The target is the flagellar protein FlgN from Anaerotignum sp. MB30-C6, possibly just one domain of it: MAKEQKTSECIESFLNLLNNVESLHQCYQSEISRQDKLTQDYLHKLELGEVAPREKVKFTNALKRSRQDRRYYKDRLEEIQPLYEFWQNNRKVIGILQNTLGAVRKQEKYHECRVYKPRVLVQEN

Our starting design is a 65-residue minibinder: SEAEEALEELRNALDSSVGENSKQFKKIAVMLTSWYESGEISEEEYIRLLRAALKVFQILKKILQ

Predicted complex (target, then binder):
Amino acid sequence: MAKEQKTSECIESFLNLLNNVESLHQCYQSEISRQDKLTQDYLHKLELGEVAPREKVKFTNALKRSRQDRRYYKDRLEEIQPLYEFWQNNRKVIGILQNTLGAVRKQEKYHECRVYKPRVLVQEN
Amino acid sequence: SEAEEALEELRNALDSSVGENSKQFKKIAVMLTSWYESGEISEEEYIRLLRAALKVFQILKKILQ
């Protein structure tokens, strides 16, 4: 139930989302690179005759899994690539949001701490 | 559902606007929906992030006119 979400919380959640996209992009790229290197290791092992006949099924399954994992991470990378590029190419917008967050926090704190003093309704009893 | 309402509200705001920010926020909505459908985020978090995106879009639209 996030029904009364403050404006500051909305801005903060969005900025955190953008940071997660950057982290995911780095993670996906790293994993794709690792899978590419792993594929080369498998292919070199096969080329050098280092796969015994008894190991062929296990080797084939390992290579298949590596290619499936690579496809998964590449698909994930492609899904977030436009958002990552937006994040990287629009640092001024992110800066504006960070400044806006600060200003909104100040205003919200002022409203929460404001002491009401009647100007008209004070009566002598 | 509450999720469908949050997504529709965001899409309506984005569709009524033209520009690069509108296109980028549509991509964010697609990404969030993908995460929700794959189970990577909960329905509550999905709704919260959709509403946050809408608010931020409205703020940016106002500031960057």

The site is a largely hydrophobic surface formed by the target's helices. One side runs from Thr7 to Leu24 and includes Ile11, Phe14 and Leu17, with Gln5 on an adjoining loop. The other runs from Pro82 to Thr100 and includes Leu83, Phe86, Val93 and Leu97. The binder meets this surface with its second and third helices.

Every structure and effect here is computed, and none rests on a binding measurement. We compare each variant with the best design so far, the parent sequence. Replacements always refer to the binder.

## Variant 1: I59A

We begin on the binder's third helix, where Ile59 rests against the target's Ile11. I59A brings a large predicted loss, and the model can no longer place the binder with confidence. Alanine suits a helix well, so the likely problem is reach: a methyl group cannot cover the greasy surface that isoleucine does.

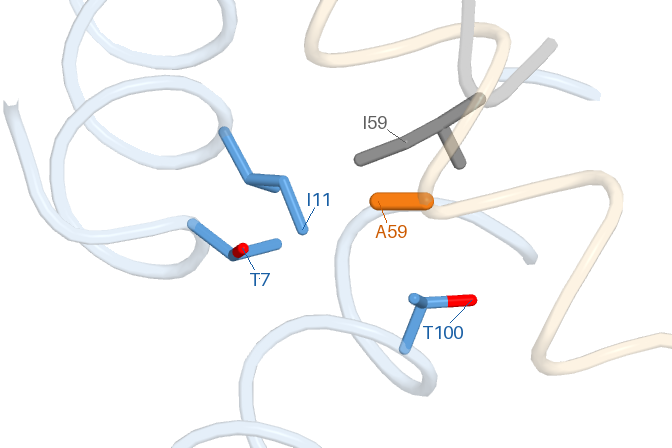
I59A beside the target's Thr7, Ile11 and Thr100, with the old side chain gray, the new one orange and target residues blue. The close-ups each come from a single predicted structure, whose polar contacts are dashed; a bond that most other predictions lack is treated as absent in the text.

## Variant 2: E44Q/A53G

Both positions lie on the third helix. Glu44 has no lasting contact with the target, and Ala53 only grazes its Phe14. The pair gives a predicted loss.

The new residues sit much like the old. Elsewhere, the binder's Phe25 picks up the target's Phe86, while its Met31 slips off the target's Leu17 and Val21. Glycine may loosen the helix, though we cannot separate the two replacements.

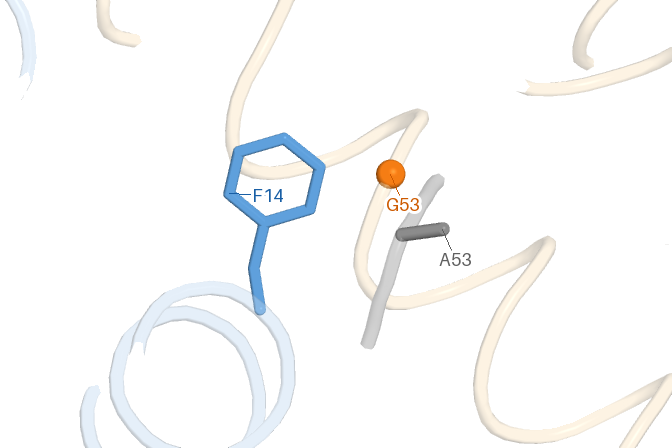
A53G and the target's Phe14.

## Variant 3: K27L/L60Y

Lys27, on the second helix, lies against the target's Pro82, and Leu60, on the third, against its Val93 and Leu97. With both replaced, the predicted loss is large and no reliable pose emerges. Tyrosine's rigid ring and hydroxyl may fit poorly between aliphatic side chains, but K27L could contribute too.

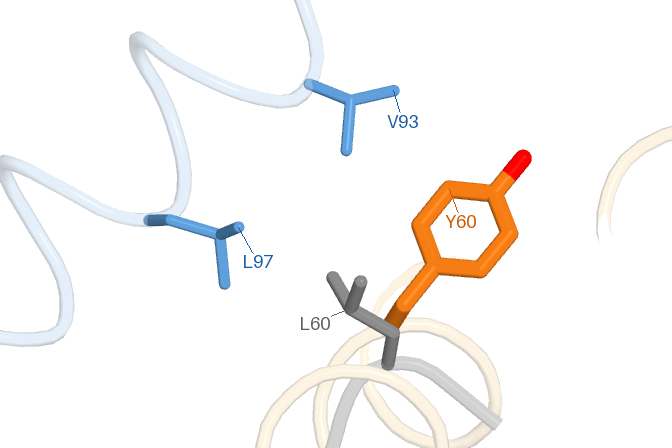
L60Y with the target's Val93 and Leu97.

## Variant 4: K55F

Lys55 lies along the target's Thr7 and Cys10. Phenylalanine here produces a large predicted loss, leaving the binder's position uncertain. Lysine offers a slender, flexible stem and a charged tip that can stay in water. A ring offers neither, which may be why it suits this edge of the site badly.

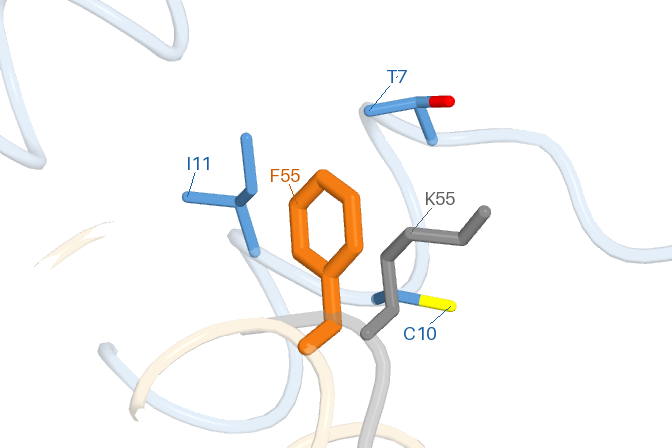
K55F near the target's Thr7, Cys10 and Ile11.

## Variant 5: R48N

Early in the third helix, Arg48 leans on the target's Gln5 and hydrogen-bonds to its Ser13. The result of R48N is a large predicted loss, with no dependable complex to inspect. Asparagine can also form hydrogen bonds, but it is uncharged and probably too short to reach across as arginine does.

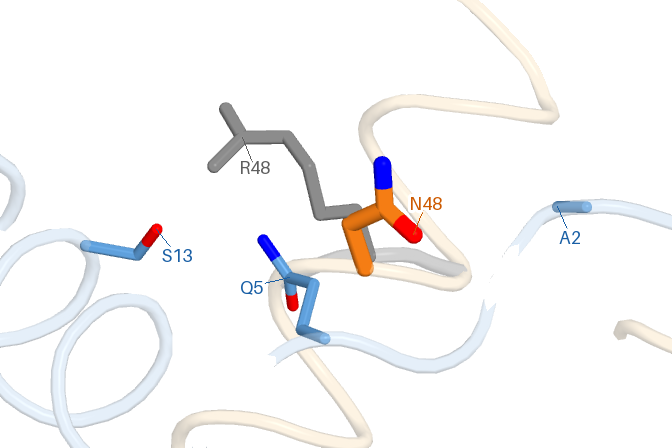
R48N with the target's Ala2, Gln5 and Ser13.

## Variant 6: L64A

Near the binder's C-terminus, Leu64 just brushes the target's Val93 and Ile96. Trimming it gives a predicted loss. Ala64 makes no persistent contact, and the binder's Met31 loses the target's Leu17. Even a marginal leucine may help seal a hydrophobic patch or steady the binder's helices.

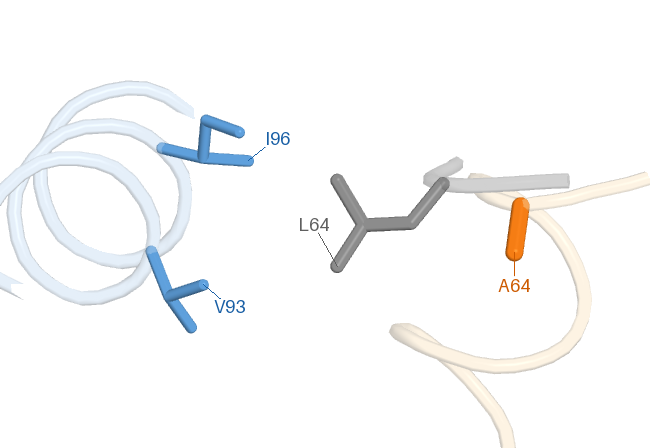
L64A beside the target's Val93 and Ile96.

## Variant 7: L49K/K55P

Leu49 makes glancing contact with the target's Ser13, while Lys55 lies on its Thr7 and Cys10. We get a large predicted loss and no trustworthy pose. Proline is the natural suspect, since it lacks the backbone hydrogen a helix needs, although this pair does not isolate it.

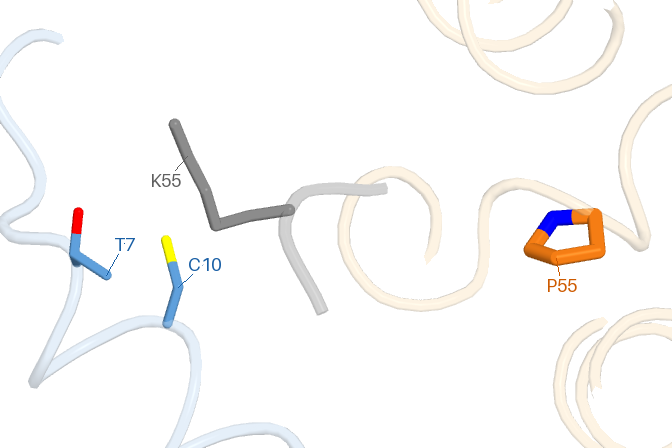
K55P, overlaid on the parent's pose, with the target's Thr7 and Cys10.

## Variant 8: I28A/M31F

Now to the middle of the second helix. Ile28 sits on the target's Phe14 and Leu83, and Met31 spans its Leu17, Val21, Ile80 and Leu83. This combination incurs a large predicted loss, and the model finds no convincing arrangement. Alanine may leave a hollow, while phenylalanine may be too stiff for the space methionine threads through.

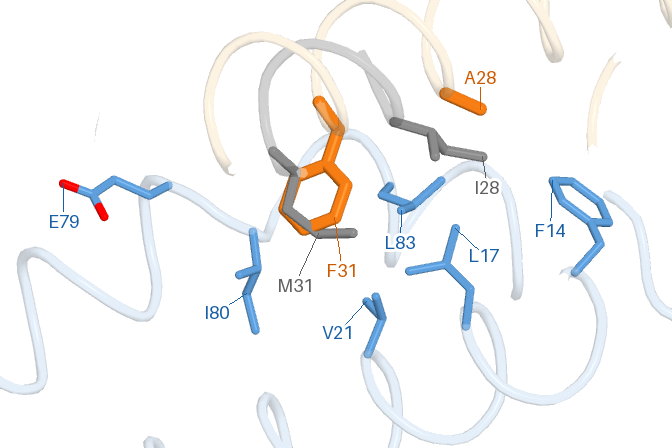
I28A/M31F among the target's Phe14, Leu17, Val21, Ile80 and Leu83.

## Variant 9: I28T/M31V/E40N/I63L

Ile28 and Met31, with those same hydrophobic partners, change again. So do Glu40, a loop residue skimming the target's Tyr72, and Ile63, which rests on its Ile96. Together they give a predicted loss.

Thr28 only grazes the target's Phe14, Leu17 and Leu83. Val31 keeps Ile80 and Leu83 but misses Leu17 and Val21. Asn40 lightly touches the target's Tyr72 and Arg76, as Leu63 does its Ile96 and Thr100. Thinner hydrophobic packing is a plausible cause, though no one replacement can be blamed.

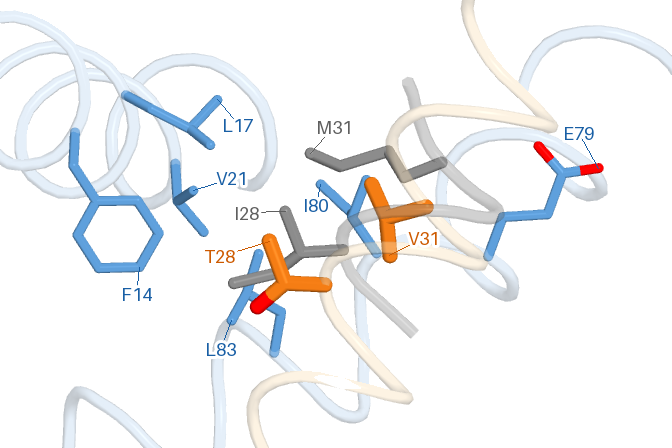
I28T/M31V among the target's Phe14, Leu17, Val21, Ile80 and Leu83.

## Variant 10: I63K

Here Ile63, the neighbor of the target's Ile96, changes alone. Lysine delivers a predicted gain, and this variant becomes the parent sequence.

Lys63 keeps the target's Ile96 and extends to its Thr100. At the rim, its stem can presumably cover hydrophobic surface while its charge stays solvated. The gain comes even though the binder's Met31, Leu32 and Val56 lose the target's Val21, Leu17 and Ile11, respectively.

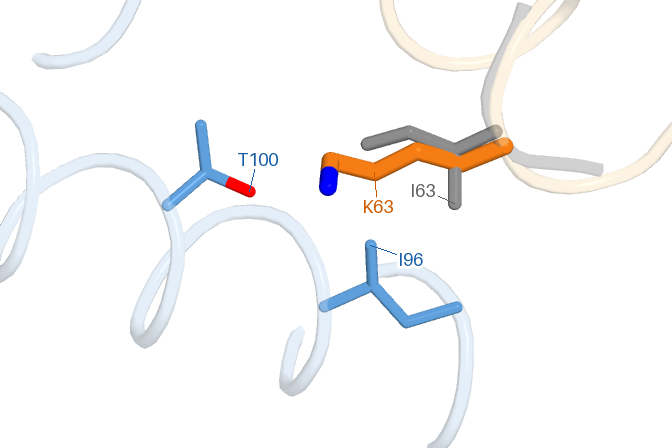
I63K with the target's Ile96 and Thr100.

## Variant 11: L60F

We return to Leu60, seated on the target's Val93 and Leu97. A large predicted loss follows L60F, and the pose becomes uncertain. Phenylalanine is thoroughly hydrophobic, so size or shape is the likelier issue. That would also fit the earlier variant carrying tyrosine here.

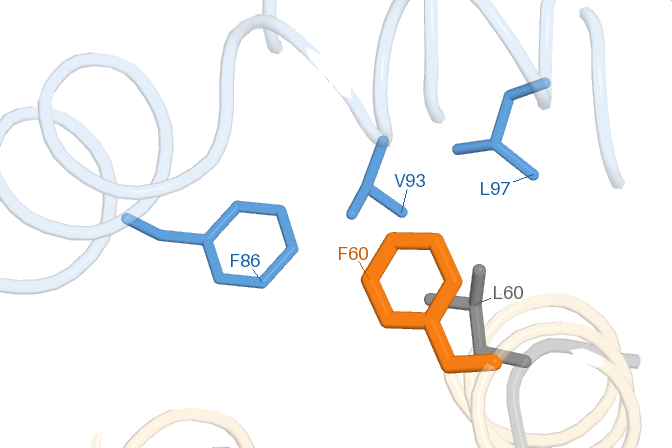
L60F near the target's Phe86, Val93 and Leu97.

## Variant 12: E2M/W35I/R48S/I59H

Glu2, on the first helix, brushes the target's N-terminus. In the current parent, Trp35 covers the target's Leu17, Arg48 meets its Gln5 and Ser13, and Ile59 meets its Ile11 and Thr100. The predicted loss is large, with no credible placement. Shortening residues 35 and 48 and putting a polar ring at 59 could each cost contacts, and we cannot apportion the effect.

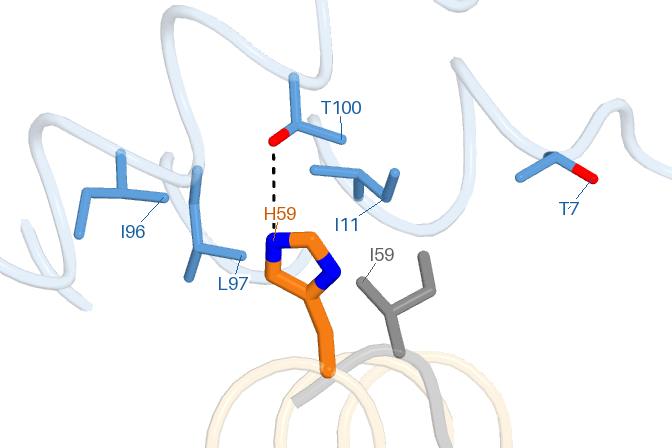
I59H with the target's Thr7, Ile11, Ile96, Leu97 and Thr100.

## Variant 13: N21L/E40R

The binder's Asn21, on the second helix, just reaches the target's Phe86, and Glu40 skims its Tyr72 and Arg76. This pair earns a predicted gain, so both replacements join I63K in the parent sequence.

Arg40 forms a salt bridge with the target's Glu79, though it also approaches the like-charged Arg76. The binder's Leu21 still only grazes Phe86, and its Val56 regains the target's Ile11. The salt bridge is an appealing explanation, but leucine's stronger helix preference could matter too.

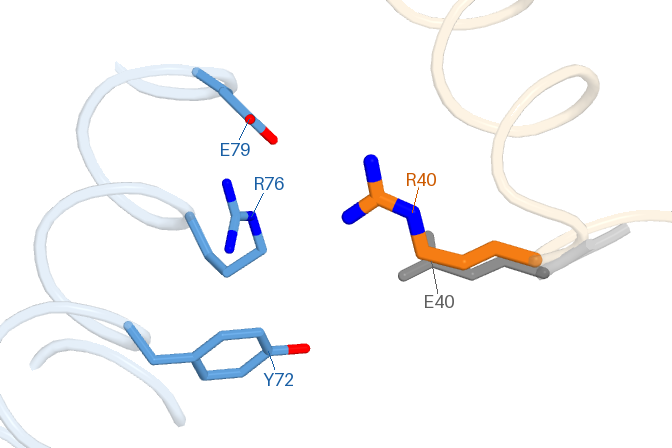
E40R with the target's Tyr72, Arg76 and Glu79.

## Variant 14: K27R/K55E/V56K/L60M

Lys27 contacts the target's Pro82, Lys55 its Thr7 and Cys10, Val56 its Ile11, Phe14 and Leu97, and Leu60 its Val93 and Leu97. Replacing them all leads to a large predicted loss and an unreliable pose. V56K would push a charge into the hydrophobic center, which is probably costly, though the other replacements may share the blame.

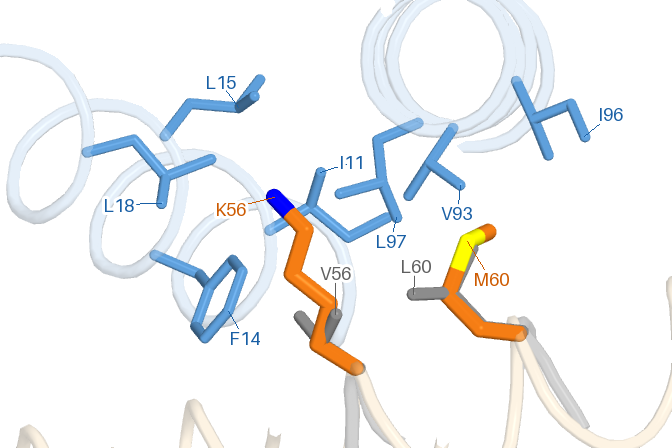
V56K/L60M, overlaid on the parent's pose, with target residues including Ile11, Phe14, Val93 and Leu97.

## Variant 15: Q24S/K26Q/K27E/L49K

The binder's Gln24 lies on the target's Phe86 and its Lys27 on Pro82. Lys26 has no regular partner, and Leu49 grazes the target's Ser13. The outcome is a predicted gain, and the whole set enters the parent sequence.

Ser24 keeps Phe86 and adds a hydrogen bond to the target's Trp87. The binder's Glu20 and Leu21 now settle on Phe86, with Leu21 also meeting Trp87. Glu27 only brushes the target's Pro82 and Leu83, while Gln26 and Lys49 contact little or nothing. Arg40 is no longer close to the target's Arg76, and Arg48 gives up its hydrogen bond to Ser13.

Perhaps the small serine lets the helix nestle against the aromatic pair, though no replacement is tested alone. Notice that L49K is tolerated here, which strengthens the case against proline in variant 7.

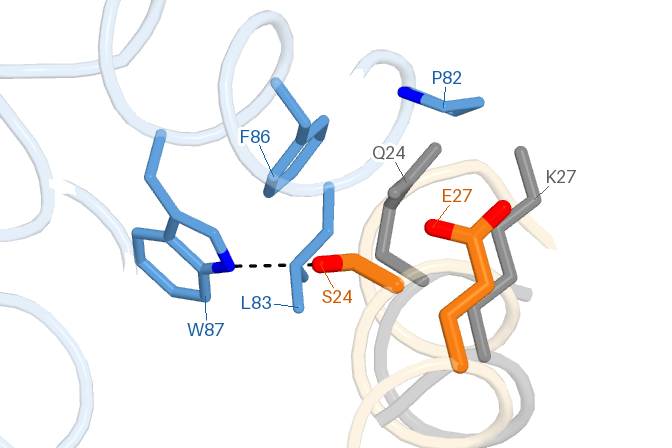
Q24S/K27E with the target's Pro82, Leu83, Phe86 and Trp87.

## Variant 16: E44H

Glu44 still has no consistent partner on the target. With histidine, the prediction is essentially unchanged, and we keep the parent sequence. His44 finds no steady partner either, as we might expect for a position outside the interface.

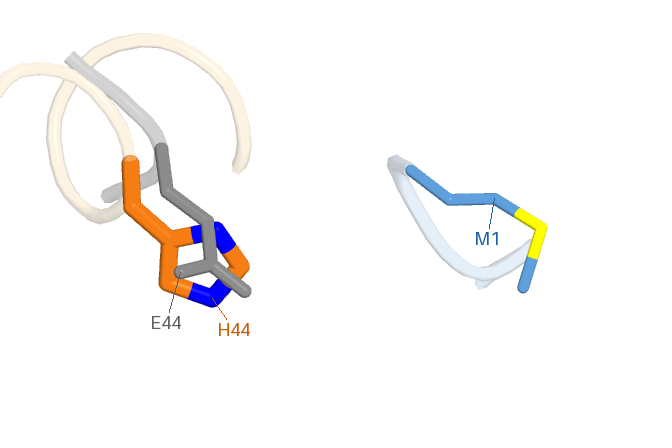
E44H and the target's Met1.

## Variant 17: K55R

Lys55 continues to lie along the target's Thr7 and Cys10. Arginine yields neither a clear predicted gain nor a loss, so the parent sequence stands. Arg55 keeps Cys10 and hydrogen-bonds to Thr7. It preserves the long, flexible, positive character this spot seems to favor, and the new bond may merely replace one to water.

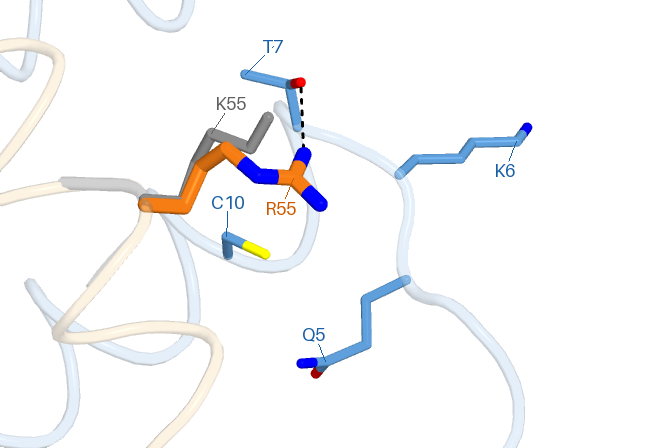
K55R with the target's Gln5, Lys6, Thr7 and Cys10.

## Variant 18: R48H/K55T/I59W/K63Y

Along the third helix, Arg48 now holds the target's Gln5 through packing and a backbone hydrogen bond. Lys55 meets the target's Thr7 and Cys10, Ile59 its Ile11, and Lys63 its Ile96 and Thr100. The variant suffers a large predicted loss, and the binder cannot be confidently positioned. Shorter side chains at 48 and 55 may fall short, while rings at 59 and 63 may crowd the surface.

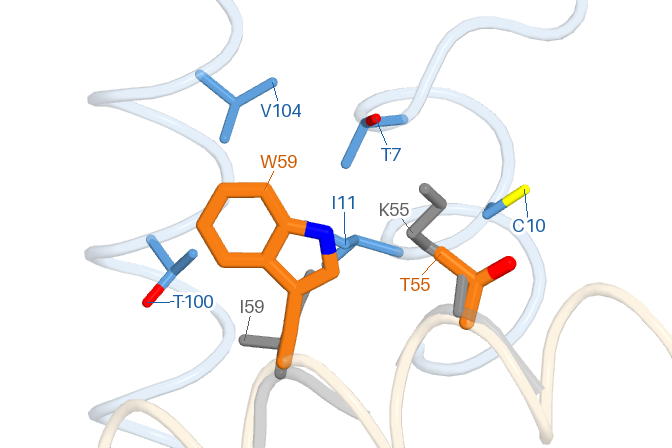
K55T/I59W with the target's Thr7, Cys10, Ile11, Thr100 and Val104.

## What the target favors

The best design overall is variant 15, carrying N21L/Q24S/K26Q/K27E/E40R/L49K/I63K: SEAEEALEELRNALDSSVGELSKSFQEIAVMLTSWYESGRISEEEYIRKLRAALKVFQILKKKLQ

It shows a large predicted gain over the start, and its interface is modelled with confidence.

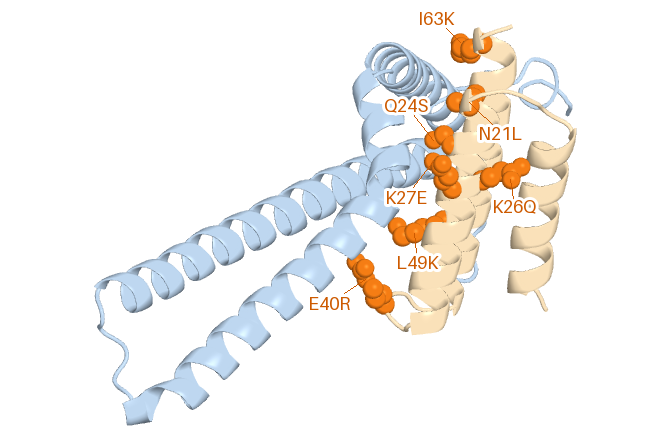
The final complex, with the target pale blue, the binder pale orange and the side chains that differ from the start as orange spheres.

The predictions favor keeping the binder's hydrophobic center. On the second helix, Phe25, Ile28, Met31, Leu32 and Trp35 cover the target's Phe14, Leu17, Val21, Leu24 and Leu83. On the third, Ala52, Val56, Ile59 and Leu60 cover its Cys10, Ile11, Phe14, Val93 and Leu97. The evidence is most direct at 59 and 60, which favor medium-sized aliphatic side chains, and a leucine at 64 appears to help.

Around that center, the predictions favor long, positive side chains: arginine at 48, lysine or arginine at 55, and lysine at 63. With less certainty about individual credit, they also favor leucine at 21 and serine at 24 against the target's Phe86 and Trp87, and arginine at 40 near its Glu79.

They argue against shortening residues 48, 59 or 64 and against phenylalanine at 55 or 60. Judging from combined replacements, it also seems best to avoid shrinking 28 and 31, burying a charge at 56, or putting proline or glycine in the third helix.